Mutations in an antibody Fv against acylphosphatase

The target was acylphosphatase from Hyphomicrobiales: MNEKARLVFKGHLNPDAFIEFAGHRARRLDITLEITSADDAALSVTVEGAADLVDAFEMACSLGPYDCLVLDVVRTAA

The starting Fv, numbered sequentially along each chain, was: VH: QVQLVQSGAEVKKPGASVKVSCKAFGYNFTGYFMHWVRQAPGQGLEWVGWIIPVTGKTNYAQKFQGRVTMTRDTSISTAYMELSRLRSDDTAVYYCAREVNFNGGLGIWGQGTMVTVSS VL: DIQMTQSPSSVSASVGDRVTIACRASESISNELNWYQQRPGKAPQLLIYAASKLHSGVPSRFSGSGSGTDFTLTINSLQPEDFATYYCQQEDSSVRTFGGGTKLEIK

Predicted starting complex, target first:
Amino acid sequence: MNEKARLVFKGHLNPDAFIEFAGHRARRLDITLEITSADDAALSVTVEGAADLVDAFEMACSLGPYDCLVLDVVRTAA
Amino acid sequence: QVQLVQSGAEVKKPGASVKVSCKAFGYNFTGYFMHWVRQAPGQGLEWVGWIIPVTGKTNYAQKFQGRVTMTRDTSISTAYMELSRLRSDDTAVYYCAREVNFNGGLGIWGQGTMVTVSS
Amino acid sequence: DIQMTQSPSSVSASVGDRVTIACRASESISNELNWYQQRPGKAPQLLIYAASKLHSGVPSRFSGSGSGTDFTLTINSLQPEDFATYYCQQEDSSVRTFGGGTKLEIK
Repeated sequence: MNEKARLVFKGHLNPDAFIEFAGHRARRLDITLEITSADDAALSVTVEGAADLVDAFEMACSLGPYDCLVLDVVRTAA
Repeated sequence: QVQLVQSGAEVKKPGASVKVSCKAFGYNFTGYFMHWVRQAPGQGLEWVGWIIPVTGKTNYAQKFQGRVTMTRDTSISTAYMELSRLRSDDTAVYYCAREVNFNGGLGIWGQGTMVTVSS
Repeated sequence: DIQMTQSPSSVSASVGDRVTIACRASESISNELNWYQQRPGKAPQLLIYAASKLHSGVPSRFSGSGSGTDFTLTINSLQPEDFATYYCQQEDSSVRTFGGGTKLEIK
């Protein structure tokens, strides 16, 4: 069952590092990803994939790479 | 609908620079990495690098470090690749290509730009 | 950089044949291997991503397999439009690399 969602990861981000981290996780989890905005406070994306894998993507990115601190994640249906 | 349109062919002398443009149509330009790939006549594909259009961050193949500069202008949805100190073995077709939604390879390619370097 | 080795460098085959092309990575790349087709005078086209997944619009006679370091592209029942050069490419690393290519020629 495919799910499409908007995710906003908020915190203190290195946006370049976070984008590469998120892209790599999307490839490994076989989900599609489009960046809608990115800066040092937030990364906003649209994702689509199997529901369990979208959940795994959200979890992985909530932990983030070493140089990003994710403080909140907002998920809405897309 | 989604397409990448590149600037026209260039003839250059050794030591010069070339700047190739790649204009994106039909999609959110800042949403995806843009790659540059070249191919010398009769040879295989060679990855040059990528740019993250939303931030401008680049990553280049070691072979091109110090000679290549990739930039973009988000207001006109255009990516650029500039290669300096040209030599004859830089003669190639240069392609821009976009990743397919981060979960696939390079699914959208420009038509290619022939750069000829001759004395 | 991760080196990608393709074999054979060329193969001659007839319409209707089955052809297998190999690609080997210098280190494990999991399933992060793509295959491209390039017809003469044209830009490359993506065939397969994630080692085994067909890109949209690619005929089902194309299939990919493998993980880790050893990958194959198989073309069942070759058609005239399949005579082209095929490239593998890894994207496990931030620095992407292509294999050297395999030219598929009509016998």

No binding was measured here; every structure and outcome was predicted by computation.

1. Heavy-chain W50N, in CDR-H2, had a negative predicted effect relative to the starting design. The tryptophan had rested against target E20, whereas asparagine found no lasting contact. Heavy-chain F33 now met E20, but light-chain S94 lost its hydrogen bond to it. The small amide probably could not replace the broad indole surface.

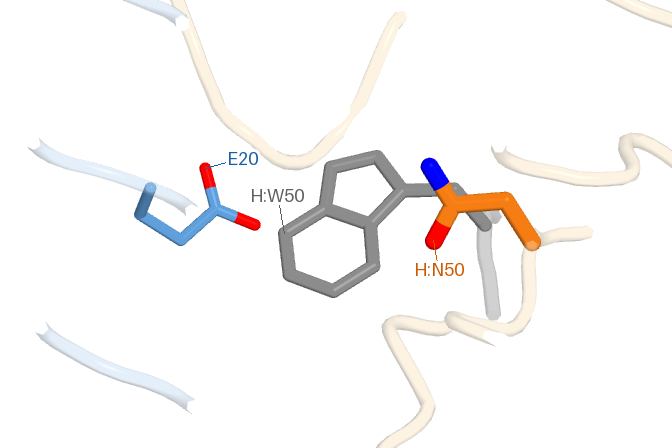
Heavy-chain W50N beside target E20, with the old side chain in gray, the new one in orange and target residues in blue. Here and below, any dashes link polar atoms that lie close in one sampled model; only those that persist from model to model count as bonds in the text.

2. For heavy-chain V100T, in CDR-H3, the predicted effect was positive, and the variant became the current lead. Threonine keeps valine's branched shape while exchanging a methyl for a hydroxyl. Neither residue touched the target consistently, so the contacts did not explain the gain.

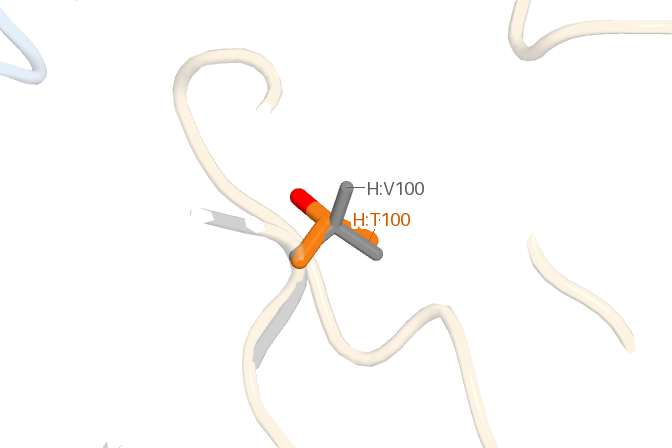
Heavy-chain V100T, with no target residue near enough to be drawn.

3. Heavy-chain N103R, in CDR-H3, had a positive predicted effect and was carried forward. In the preceding lead, asparagine had only grazed target R27 and D30. Arginine lay along target D30, I31 and T32 and formed a salt bridge with D30, so its length and charge appeared to suit this acidic loop. Nearby, heavy-chain N101 gained a backbone hydrogen bond with target L33, and heavy-chain F102 settled against target G23 and L33.

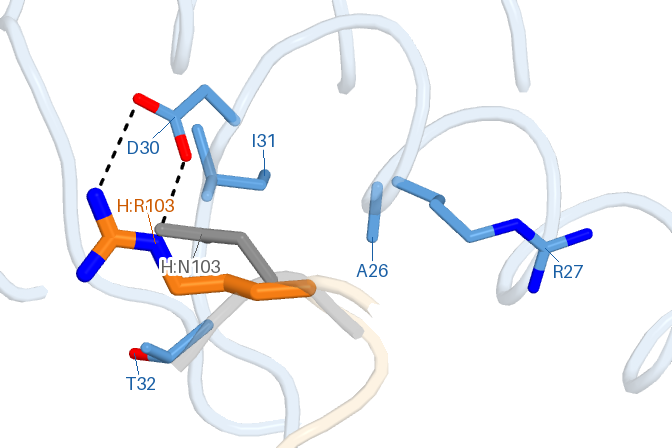
Heavy-chain N103R with target A26, R27, D30, I31 and T32.

4. The predicted effect of heavy-chain F102P, in CDR-H3, was strongly negative. Phenylalanine had covered target G23, L33 and I35, spanning helix and strand, while its backbone hydrogen-bonded to that of target R27. Proline, lacking both an aromatic ring and a backbone NH, sat against target D30, I31 and T32 instead. Heavy-chain N28 and G31 also lost their hydrogen bonds to target I35, suggesting a wider disturbance.

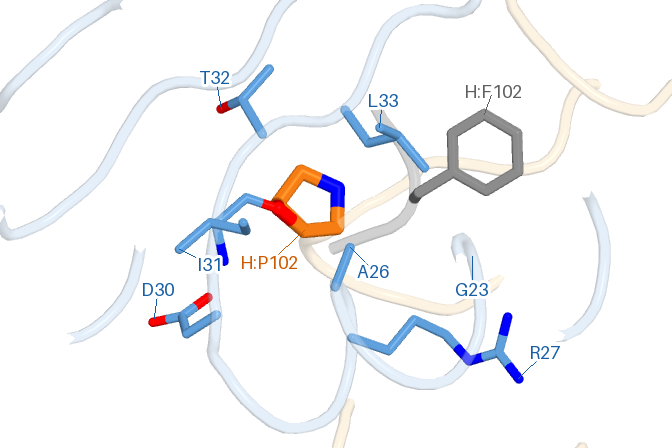
Heavy-chain F102P with target G23, A26, R27 and D30 through L33.

5. Light-chain E91R, in CDR-L3, produced a large negative predicted effect. Glutamate had lain against target R27 and made a backbone hydrogen bond to it. Arginine still touched R27 but lost that bond and brought like charges together, making repulsion a likely cause. Some heavy-chain contacts also disappeared, including that of W50 with target E20.

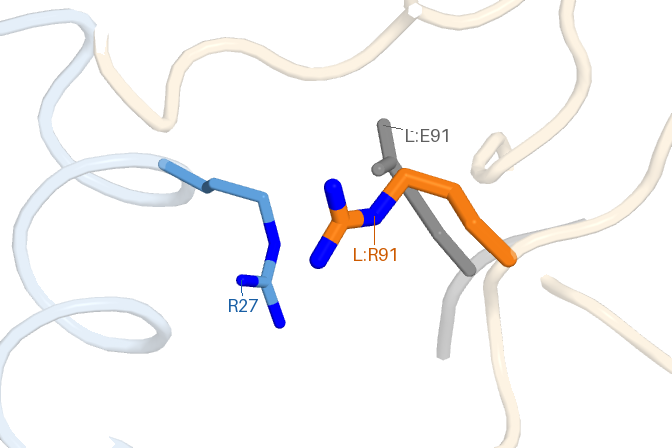
Light-chain E91R beside target R27.

6. With heavy-chain N101D, in CDR-H3, the predicted effect was about neutral, and the current lead stood. Both residues leaned on target T32 and shared a backbone hydrogen bond with target L33. A bond between backbones needs no particular side-chain group, which may explain why the added charge was tolerated.

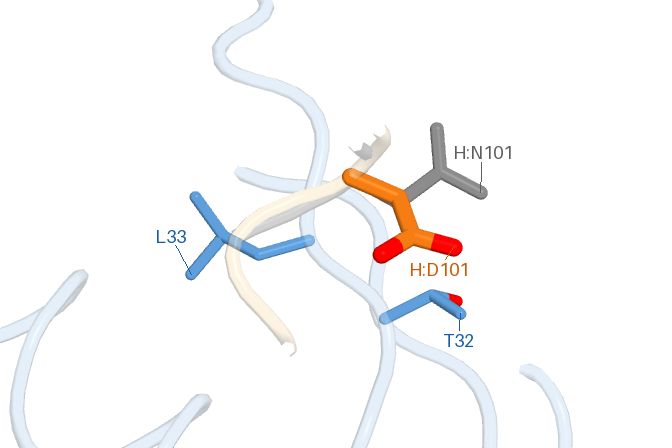
Heavy-chain N101D with target T32 and L33.

7. Heavy-chain G31Y, in CDR-H1, made little predicted difference and was not retained. Tyrosine preserved glycine's backbone hydrogen bond with target I35 and added packing along target E34, I35 and T36. However, heavy-chain N28 lost its bond to I35, and heavy-chain T55 stopped packing against target D16. Gains and losses may have cancelled.

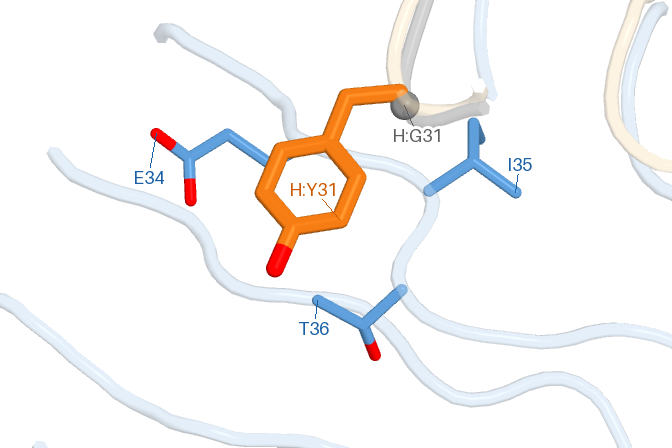
Heavy-chain G31Y with target E34, I35 and T36.

8. For heavy-chain I52V, in CDR-H2, the predicted effect was strongly negative. Isoleucine had made hydrophobic contact with I19 on the target helix; valine, one carbon smaller, only brushed target D16 and I19. Light-chain E91 and S94 also lost hydrogen bonds to target R27 and E20, respectively. The fit against this helix seemed to depend on isoleucine's reach.

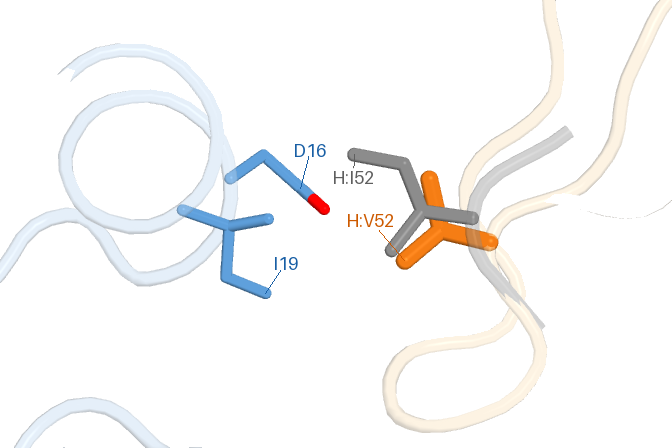
Heavy-chain I52V with target D16 and I19.

9. The framework mutation light-chain Y49I had a large negative predicted effect. Tyrosine had made only marginal contact with target D30, and isoleucine made none that persisted. So small a contact change did not explain the result, although the ring may have supported neighbouring binder loops.

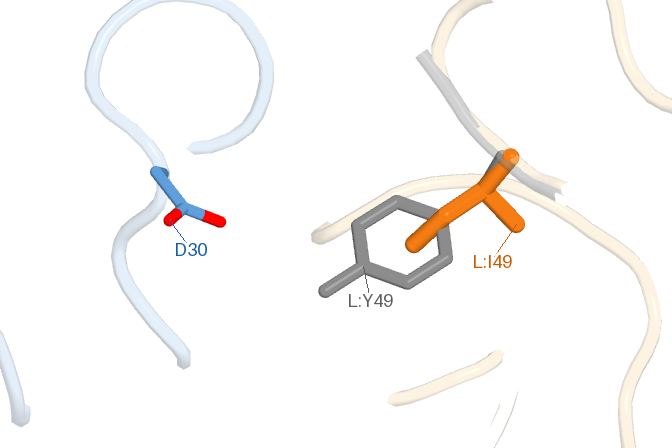
Light-chain Y49I near target D30.

10. Heavy-chain I52Q, in CDR-H2, was strongly negative in its predicted effect. Glutamine reached target I19 as isoleucine had, but despite new contacts elsewhere, heavy-chain W50, T55 and N101 lost their packing against the target. Together with the valine variant, this suggested that the position needed both sufficient size and a suitably shaped nonpolar surface.

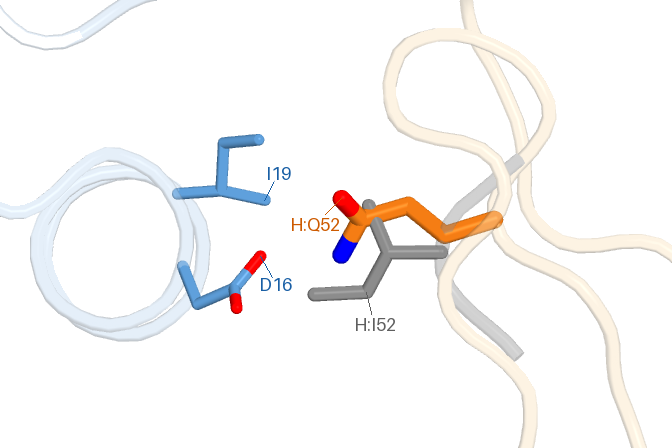
Heavy-chain I52Q with target D16 and I19.

11. With light-chain E91A, in CDR-L3, the predicted effect was large and negative. Alanine kept the backbone hydrogen bond to target R27 but gave up the packing, and light-chain E32 lost its hydrogen bond to target H24. Since both alanine and arginine fared poorly, avoiding repulsion was apparently insufficient: an acidic side chain lying against R27 probably contributed in itself.

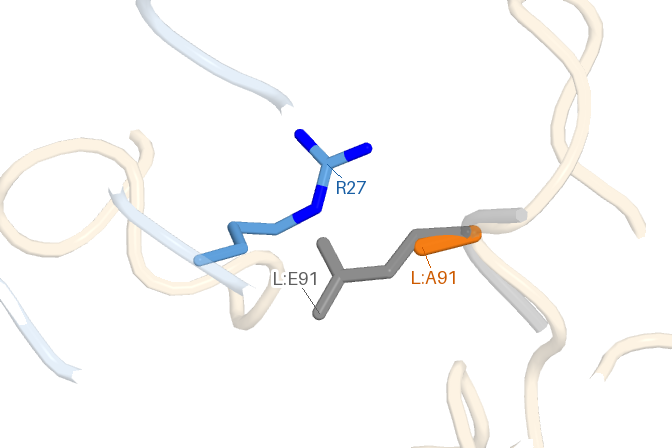
Light-chain E91A beside target R27.

12. Heavy-chain R103K, in CDR-H3, had a roughly neutral predicted effect, so arginine stayed. Lysine reproduced both the packing along target D30, I31 and T32 and the salt bridge with D30. A long, positively charged side chain thus seemed to matter more than the guanidinium group specifically.

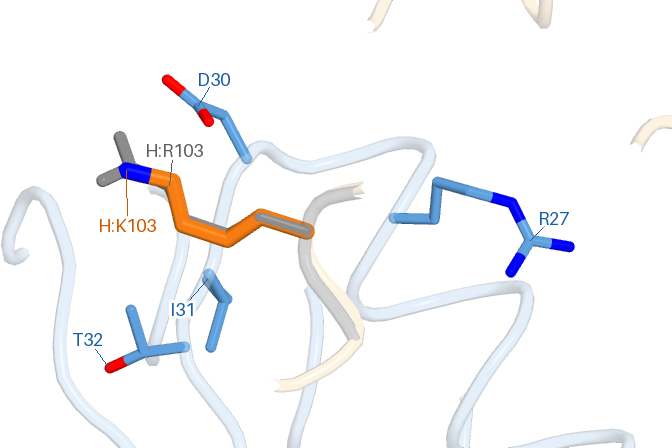
Heavy-chain R103K with target R27, D30, I31 and T32.

13. The predicted effect of heavy-chain N101G, in CDR-H3, was positive, and the mutation joined the current lead. Glycine gave up asparagine's contact with target T32 but kept the backbone hydrogen bond with target L33, while heavy-chain R103 gained a hydrogen bond to T32. Removing the side chain may have made room for that arginine or eased the loop's conformation.

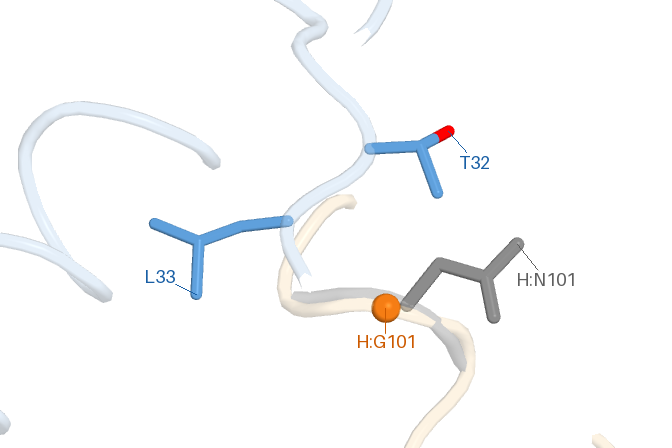
Heavy-chain N101G with target T32 and L33.

14. Light-chain S94K, in CDR-L3, left the prediction essentially unchanged and was not adopted. Serine had scarcely reached target E20 in the current lead, whereas lysine formed a salt bridge with it. The cost of desolvating the charges and ordering a flexible side chain may have offset the attraction.

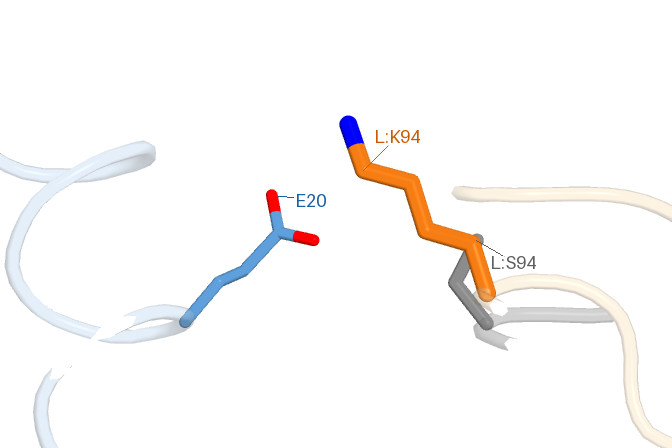
Light-chain S94K beside target E20.

15. Heavy-chain Y32N, in CDR-H1, had a strongly negative predicted effect. Tyrosine had both pressed against target E34 and hydrogen-bonded to it, whereas asparagine merely skimmed target L33. Heavy-chain R103 also lost its packing against target D30. Although asparagine can form hydrogen bonds, it was probably too short to stand in for the ring and its hydroxyl.

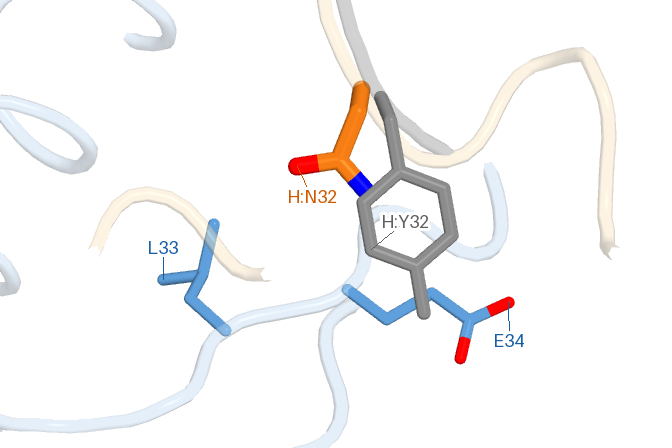
Heavy-chain Y32N with target L33 and E34.

The best design combined heavy-chain V100T, N101G and N103R. Their joint predicted effect relative to the start was strongly positive, and the interface was modelled with confidence.

Its sequence was: VH: QVQLVQSGAEVKKPGASVKVSCKAFGYNFTGYFMHWVRQAPGQGLEWVGWIIPVTGKTNYAQKFQGRVTMTRDTSISTAYMELSRLRSDDTAVYYCARETGFRGGLGIWGQGTMVTVSS VL: DIQMTQSPSSVSASVGDRVTIACRASESISNELNWYQQRPGKAPQLLIYAASKLHSGVPSRFSGSGSGTDFTLTINSLQPEDFATYYCQQEDSSVRTFGGGTKLEIK

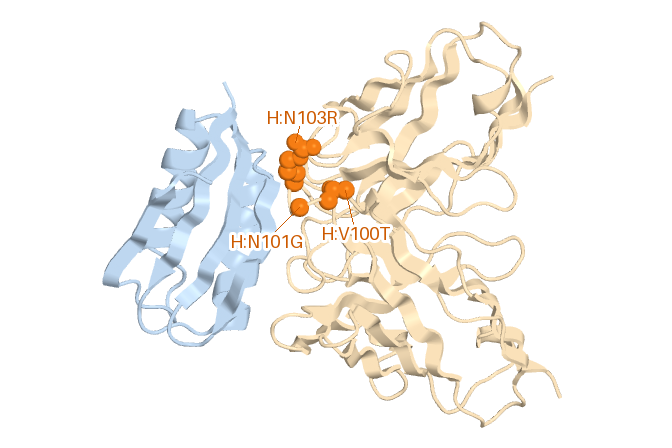
The final complex, with the target in pale blue, the binder in pale orange and side chains that differ from the start as orange spheres.

Along the target's loop and strand from D30 to I35, the predictions favored an aromatic residue at heavy-chain 102, a long cationic one at 103, glycine at 101 and tyrosine at 32, with backbone hydrogen bonds to target L33 and I35. Against the target helix, they favored heavy-chain W50 beside target E20, heavy-chain I52 on target I19, and acidic light-chain E91 next to target R27. Heavy-chain T100 and light-chain Y49 were also preferred, despite little or no direct contact.

The predictions argued against proline at heavy-chain 102, a shorter or polar residue at heavy-chain 52, removing or reversing the charge at light-chain 91, and trading the tested aromatic residues for smaller ones. Extra packing at heavy-chain 31 or a salt bridge from light-chain 94 brought no clear predicted benefit.